A nanobody on the acidic helices of an FCP1 homology domain

The most distinctive residue of this site is a histidine on a loop of the target, where a ring that can both stack and hydrogen-bond sits beside helices rich in acidic side chains. The target is an FCP1 homology domain-containing protein from a viral metagenome, and the sequence shown may be one domain of it.

Target sequence: MEIRVDIDGTLCDYMDWDDAGEPVLESVFPRADVIDRVNELFDEGETIVIWTARVEGERAATEQQLRSFGVHYDRLEMGKPVFDLMIDDRARHPKDWLCGTAYGRPW

The binder is a nanobody, a single antibody domain that reaches its target mainly through three loops, CDR1, CDR2 and CDR3.

Starting nanobody: QVKLEESGGGLVQAGGSLRLSCAASGSTDSIYSMGWFRQAPGKEREFVADITVKRDTTYYADSVKGRFTIYRDNYKNTVYLQMNSLKPEDTAVYYCNAHVRGAIEPYWGQGTQVTVSS

Residues are numbered sequentially along each chain as shown, not by an antibody scheme. All the structures and binding outcomes described here are computed; none has been measured in a laboratory.

The histidine is the target's His72. In the starting model, the binder's Tyr32 (CDR1), Thr52 and Tyr59 (both CDR2) pack against it, and Asp50 (CDR2) hydrogen-bonds to it. Nearby, the binder's Arg55 (CDR2) reaches the target's Phe42 and Asp43, while Arg101 (CDR3) forms a salt bridge with Asp43. His99 (CDR3) packs on Gly70, and the backbone of Gly102 hydrogen-bonds to Asp36. Each mutant below is compared with the incumbent, the best design so far.

The first mutant has serine in place of Arg55, in CDR2. Predicted affinity decreases greatly, and the starting design remains the incumbent. Arg55 hydrogen-bonds to the backbone of the target's Phe42 and packs on Phe42 and Asp43; with serine, the model no longer settles on a reliable placement. Serine is probably too short, and lacks the positive charge that suits Asp43.

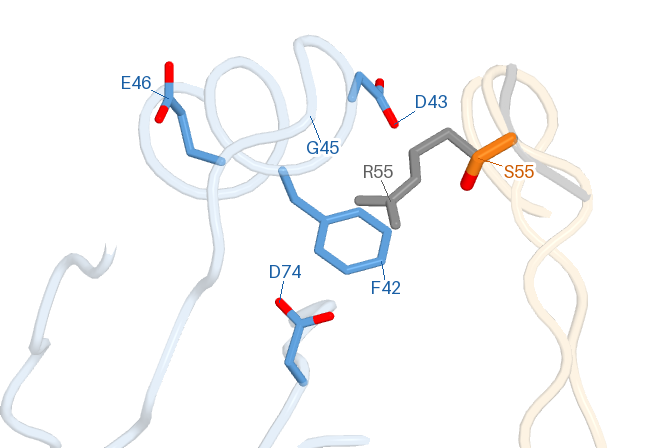
Serine in place of Arg55, laid over the earlier pose, with the old side chain gray, the new one orange and the target's residues, including Phe42 and Asp43, blue. Only one of the repeated predictions is pictured each time, with dashes for its possible hydrogen bonds; the discussion ignores those that don't recur across predictions.

The next mutant carries lysine in place of Arg101, in CDR3. Predicted binding is improved, and this mutant becomes the incumbent. The arginine's salt bridge with the target's Asp43 gives way to a lysine salt bridge with Glu40. The positive charge is kept and still finds an acidic partner, though that alone doesn't explain why lysine does better.

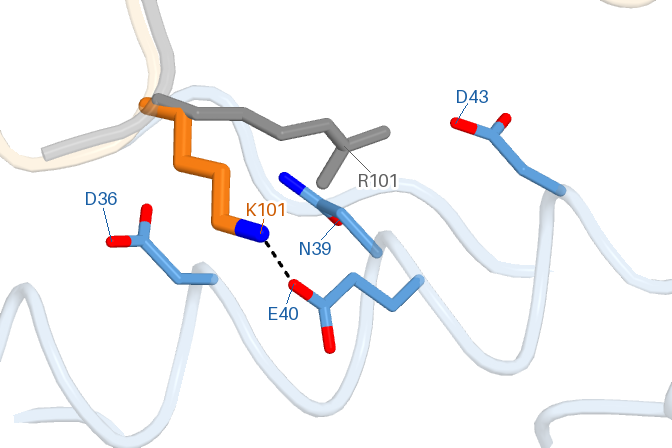
Lysine in place of Arg101, near the target's Asp36, Asn39, Glu40 and Asp43.

Three changes come together in the following mutant: isoleucine in place of Tyr32, arginine in place of Tyr59 and glutamate in place of Gly102. Predicted affinity falls steeply, and the incumbent stays. Tyr32 had been bonding to the backbone of the target's Asp36 and packing on Asp36, Asn39 and His72; Tyr59 had been packing on Arg67 and His72 and bonding to the backbone of Tyr73. No dependable interface is modelled for the mutant. Arginine near Arg67 and glutamate near Asp36 both place like charges together, a likely handicap, but the three effects can't be separated.

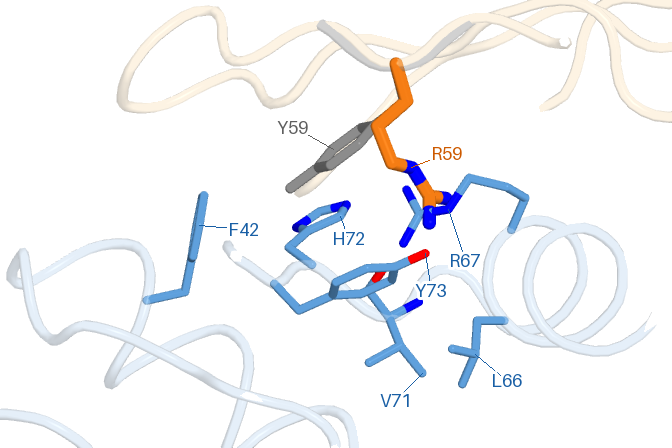
Arginine in place of Tyr59, laid over the incumbent's pose near the target's Arg67, His72 and Tyr73.

Another triple mutant has lysine in place of Tyr32, asparagine in place of Thr52 and proline in place of Lys101. Its predicted binding is greatly reduced, so the incumbent is kept. The changes remove an aromatic ring from CDR1, a small side chain packed on the target's His72, and the lysine that pairs with Glu40. Again the model finds no trustworthy pose. Losing the ring and the salt bridge may both matter, but nothing here shows which change does the damage.

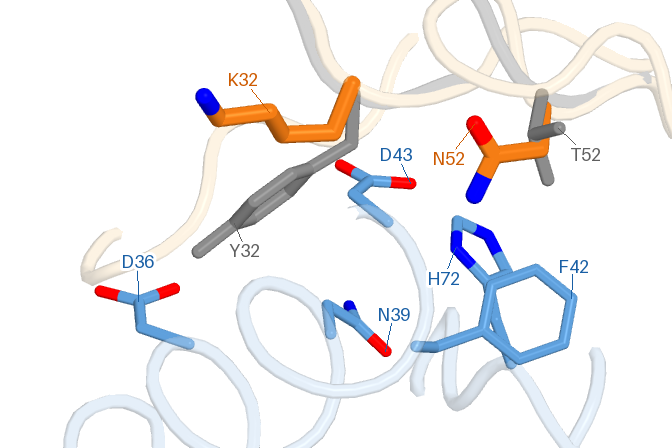
Lysine in place of Tyr32 and asparagine in place of Thr52, laid over the incumbent's pose near the target's Asp36, Asn39 and His72.

Next comes phenylalanine in place of His99, in CDR3. Predicted affinity increases, and the mutant becomes the incumbent. The histidine packs on the target's Phe69 and Gly70; the phenylalanine packs on both and on Ser68 as well. A less polar ring probably suits this patch beside Phe69 better. Elsewhere, the binder's Asp50 trades a salt bridge with Arg67 for a hydrogen bond to His72.

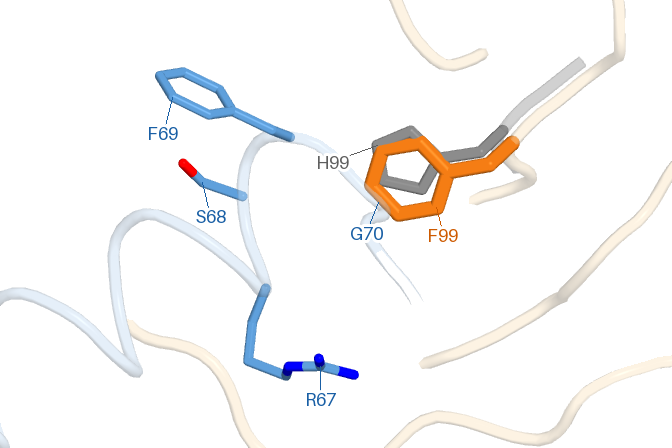
Phenylalanine in place of His99, against the target's Ser68, Phe69 and Gly70.

The same position is then given asparagine in place of Phe99. Predicted binding is much reduced, and the phenylalanine stays. Its packing on the target's Ser68, Phe69 and Gly70 is replaced by no well-defined contact. Asparagine is small and polar, so it likely can't fill the space of an aromatic ring.

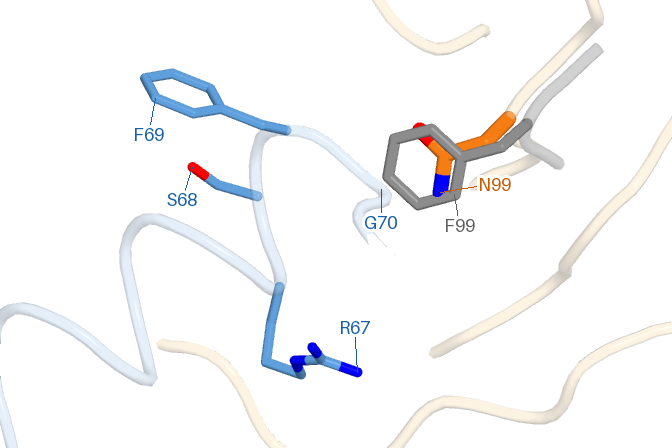
Asparagine in place of Phe99, near the target's Ser68, Phe69 and Gly70.

Back in CDR2, a mutant has histidine in place of Arg55. Predicted affinity drops by a large margin, leaving the incumbent unchanged. The arginine's bond to the backbone of the target's Phe42 and its packing on Phe42 and Asp43 have no reliable successor in the model. Histidine is shorter and usually carries less positive charge, which probably counts against it here.

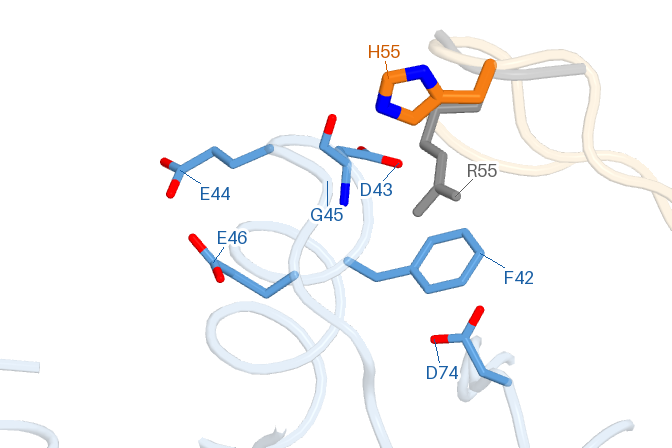
Histidine in place of Arg55, laid over the incumbent's pose near the target's Phe42 and Asp43.

A further triple mutant has asparagine in place of Ser33, asparagine in place of Tyr59 and tryptophan in place of Phe99. Predicted binding is greatly reduced, and the incumbent stands. Ser33, in CDR1, hydrogen-bonds to the target's His72, while Tyr59 packs on Arg67 and His72. The mutant's own pose is too uncertain to read contacts from. Losing the ring at position 59 is a plausible cause, but the blame can't be divided among the three.

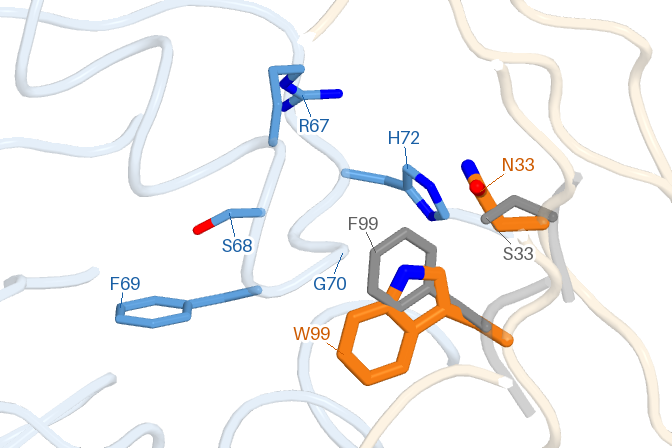
Asparagine in place of Ser33 and tryptophan in place of Phe99, laid over the incumbent's pose near the target's Phe69, Gly70 and His72.

Now asparagine takes the place of Lys101, in CDR3. Predicted affinity decreases sharply, and the lysine is retained. In the incumbent's current model, Lys101 only grazes the target's Asp36, and asparagine does the same, so the contacts don't account for so large a fall. Loss of positive charge beside acidic residues is one possible reason.

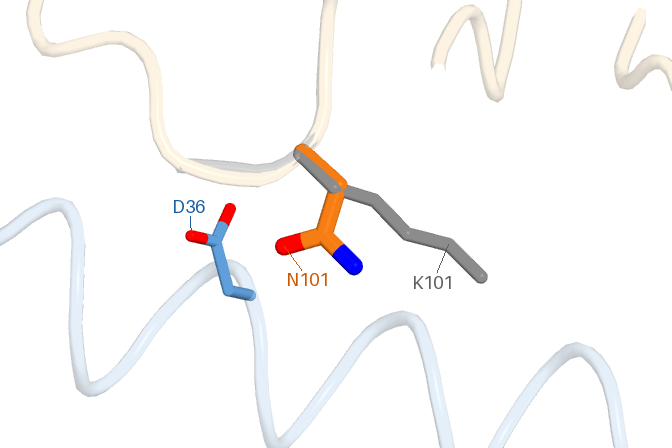
Asparagine in place of Lys101, near the target's Asp36.

Position 55 is changed once more, with tyrosine in place of Arg55. Predicted binding suffers a large reduction, and the arginine stays. The hydrogen bond to the backbone of the target's Phe42 and the packing on Phe42 and Asp43 are not replaced by any clear arrangement. Tyrosine offers bulk and a ring but no positive charge, which suggests that bulk alone isn't enough.

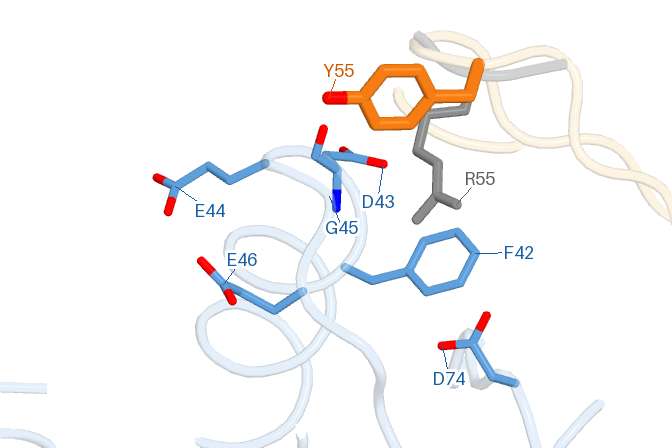
Tyrosine in place of Arg55, laid over the incumbent's pose near the target's Phe42 and Asp43.

In CDR3, one mutant has leucine in place of Phe99. Predicted affinity is far lower, and the incumbent holds. The phenylalanine's packing on the target's Ser68, Phe69 and Gly70 gives way to an unresolved pose. Leucine is greasy but has no aromatic ring, so the ring itself seems to matter.

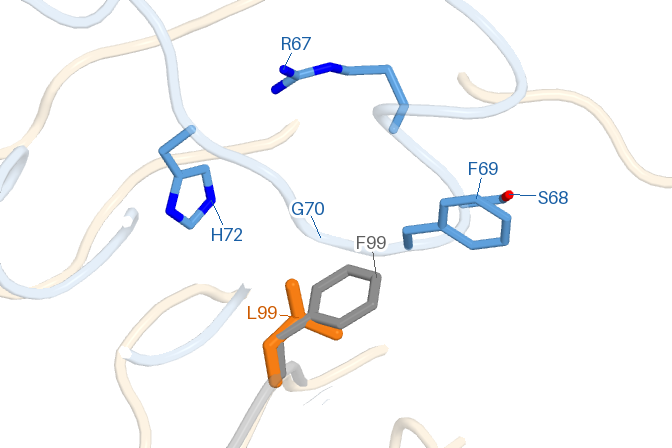
Leucine in place of Phe99, laid over the incumbent's pose near the target's Ser68, Phe69 and Gly70.

The next mutant isolates arginine in place of Tyr59, in CDR2. Predicted binding is greatly reduced, and the tyrosine is kept. The arginine still packs on the target's His72 and bonds to the backbone of Val71, but it sits close to Arg67, where like charges probably repel. Contacts from the binder's Phe37, Phe47 and Asp50 are lost too.

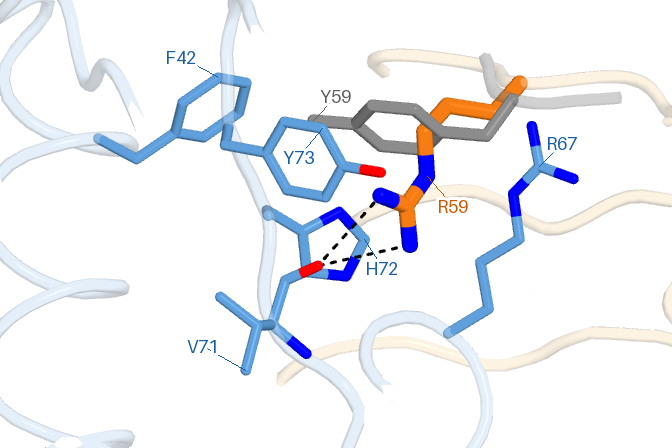
Arginine in place of Tyr59, near the target's Arg67, Val71 and His72.

Tryptophan in place of Phe99 is tested alone as well. Predicted affinity decreases, by a plain margin rather than a large one, and the incumbent is unchanged. Both side chains pack on the target's Ser68, Phe69 and Gly70, so the listed contacts don't explain the loss. Tryptophan's greater size may fit less well.

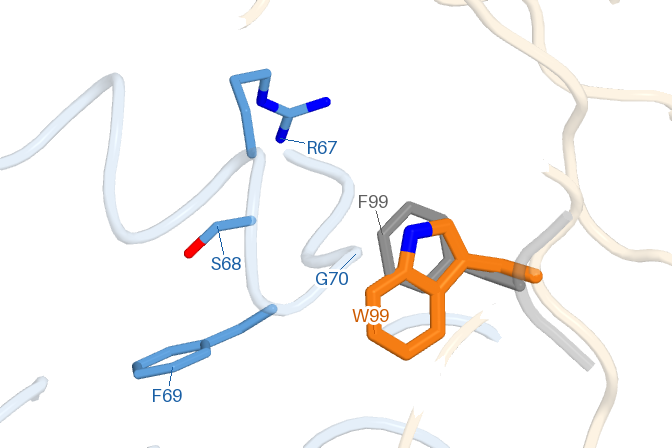
Tryptophan in place of Phe99, against the target's Ser68, Phe69 and Gly70.

That change returns with two CDR3 neighbors: tryptophan in place of Phe99, threonine in place of Val100 and glutamate in place of Ala103. Predicted binding is reduced by a large margin, and the incumbent remains. The tryptophan packs as before, and threonine, like valine, only brushes the target's Asp36. Glutamate loses alanine's slight contact with Ala32, and the backbone bond from the binder's Phe47 to Gln64 disappears. An added negative charge near an acidic surface may hurt, though threonine's share is unknown.

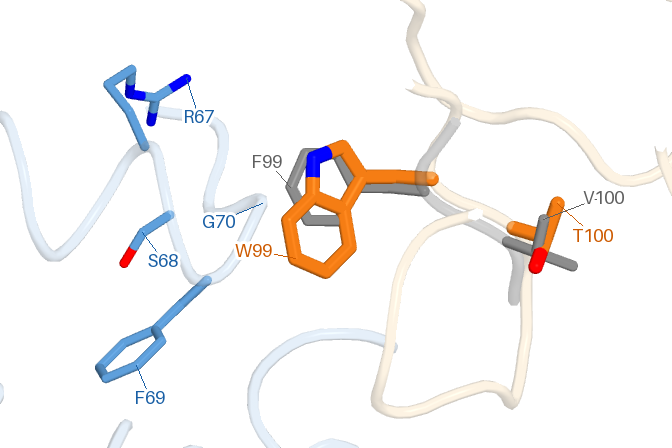
Tryptophan in place of Phe99 and threonine in place of Val100, near the target's Ser68, Phe69 and Gly70.

Histidine in place of Tyr59 follows. Predicted affinity falls heavily, and the tyrosine stays. The histidine packs on and hydrogen-bonds to the target's Arg67, but the packing on His72 and the bond to the backbone of Tyr73 are gone, as is the binder's Asp50 bond to His72. The smaller ring probably covers too little.

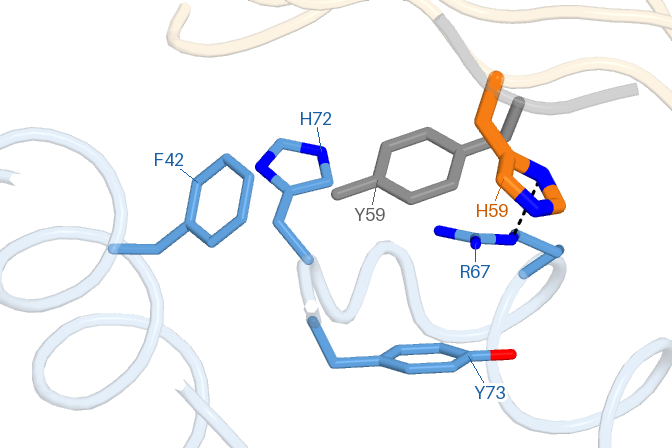
Histidine in place of Tyr59, near the target's Arg67, His72 and Tyr73.

The same tyrosine is next exchanged for a larger ring, with tryptophan in place of Tyr59. Predicted binding is essentially unchanged, and the incumbent is kept. Tryptophan gives up the bond to the backbone of the target's Tyr73 but packs on Phe42 as well as Arg67 and His72. The extra aromatic surface may offset the lost bond.

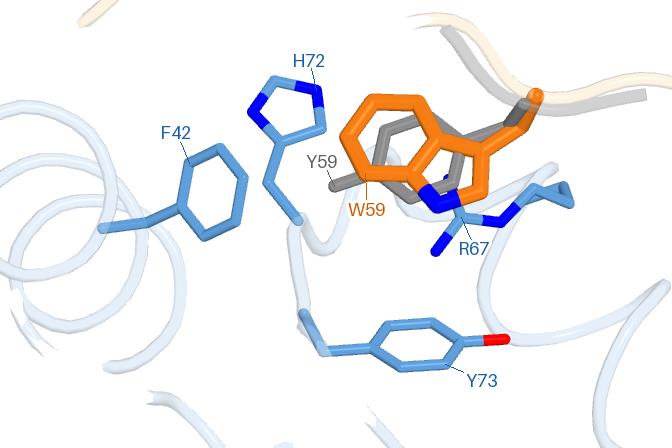
Tryptophan in place of Tyr59, against the target's Phe42, Arg67 and His72.

Three changes arrive together once more: tryptophan in place of Tyr32, arginine in place of Lys101 and arginine in place of Ile104. Predicted affinity increases, and the mutant becomes the incumbent. Tyr32 now packs only on the target's Asn39; Trp32 packs on Asp36, Asn39, Glu40 and Asp43 and hydrogen-bonds to Asp36. The two arginines make only slight contacts, Arg101 with Asp36 and Glu40, Arg104 with Pro30 and Ala32. The broader ring is a likely contributor, but the gain belongs to the set.

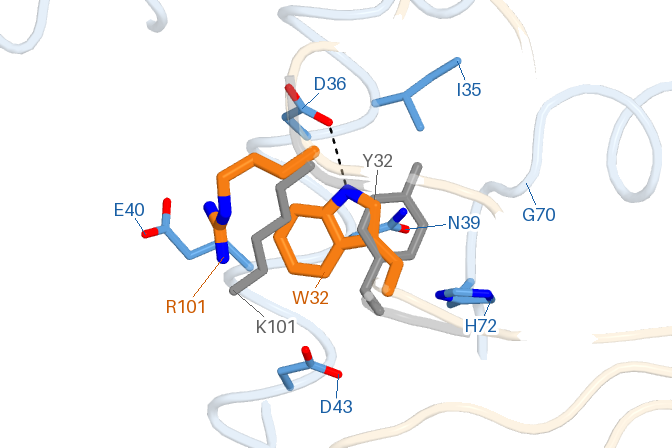
Tryptophan in place of Tyr32 and arginine in place of Lys101, near the target's Asp36, Asn39, Glu40 and Asp43.

One more mutant has arginine in place of Lys54, histidine in place of Arg101 and histidine in place of Gly102. Predicted binding is greatly reduced, and the incumbent survives. Arg54 still packs on the target's Asp43, His101 packs on Asp36, and the backbone of residue 102 keeps its bond to Asp36. The binder's Asp50 loses its bond to His72, which hardly explains so large a fall. Weaker positive charge at position 101 may contribute, but the changes aren't separated.

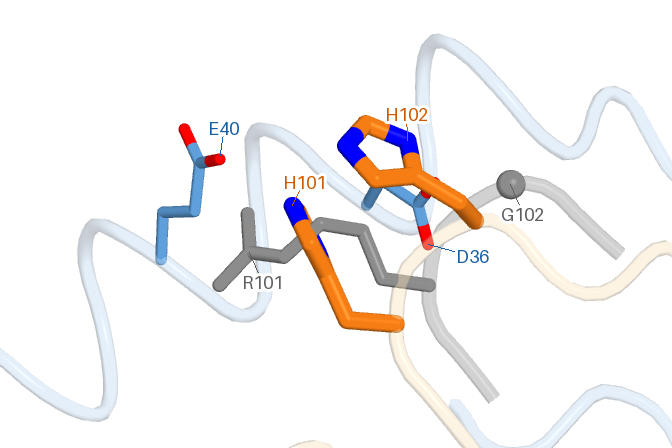
Histidine in place of Arg101 and histidine in place of Gly102, near the target's Asp36 and Glu40.

The best design overall is therefore the mutant with Trp32, Arg101 and Arg104, which also carries Phe99 from earlier. Position 101 is back to its original arginine, so it differs from the start at positions 32, 99 and 104, and its predicted affinity is far higher.

Final nanobody: QVKLEESGGGLVQAGGSLRLSCAASGSTDSIWSMGWFRQAPGKEREFVADITVKRDTTYYADSVKGRFTIYRDNYKNTVYLQMNSLKPEDTAVYYCNAFVRGAREPYWGQGTQVTVSS

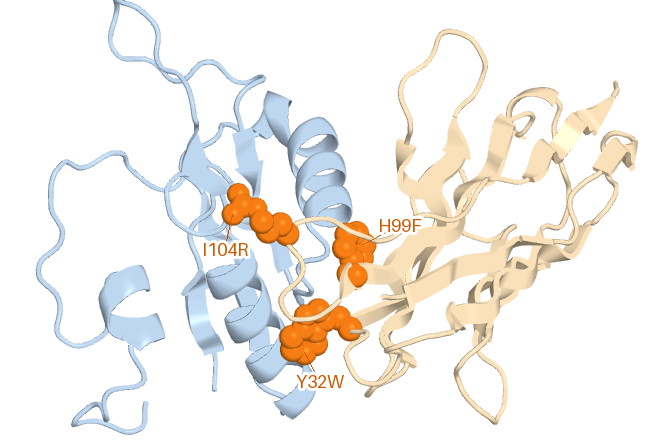
The whole final complex, with the target pale blue, the binder pale orange and the side chains that differ from the start shown as orange spheres.

What does this target want from a binder? The predictions favor arginine at position 55, where it meets Phe42 and Asp43; serine, histidine and tyrosine all fare far worse. At position 59 they favor a large aromatic side chain over Arg67 and His72: tyrosine and tryptophan are about equal, while histidine and arginine are poor. At position 99 they favor phenylalanine against Ser68, Phe69 and Gly70. Histidine and tryptophan are weaker there, and asparagine and leucine much weaker.

Other lessons are less certain. Tryptophan at position 32 looks well suited to the helix around Asp36 and Asn39, but it was only tried alongside other changes. A positive side chain at position 101 appears useful near the acidic residues, and asparagine alone is costly there, yet the modelled contacts are slight. Gly102 is best left alone for now, since both of its replacements came in failing sets. The predictions advise against placing positive charge beside Arg67, and they give reason for caution about adding negative charge near Asp36 and Glu40.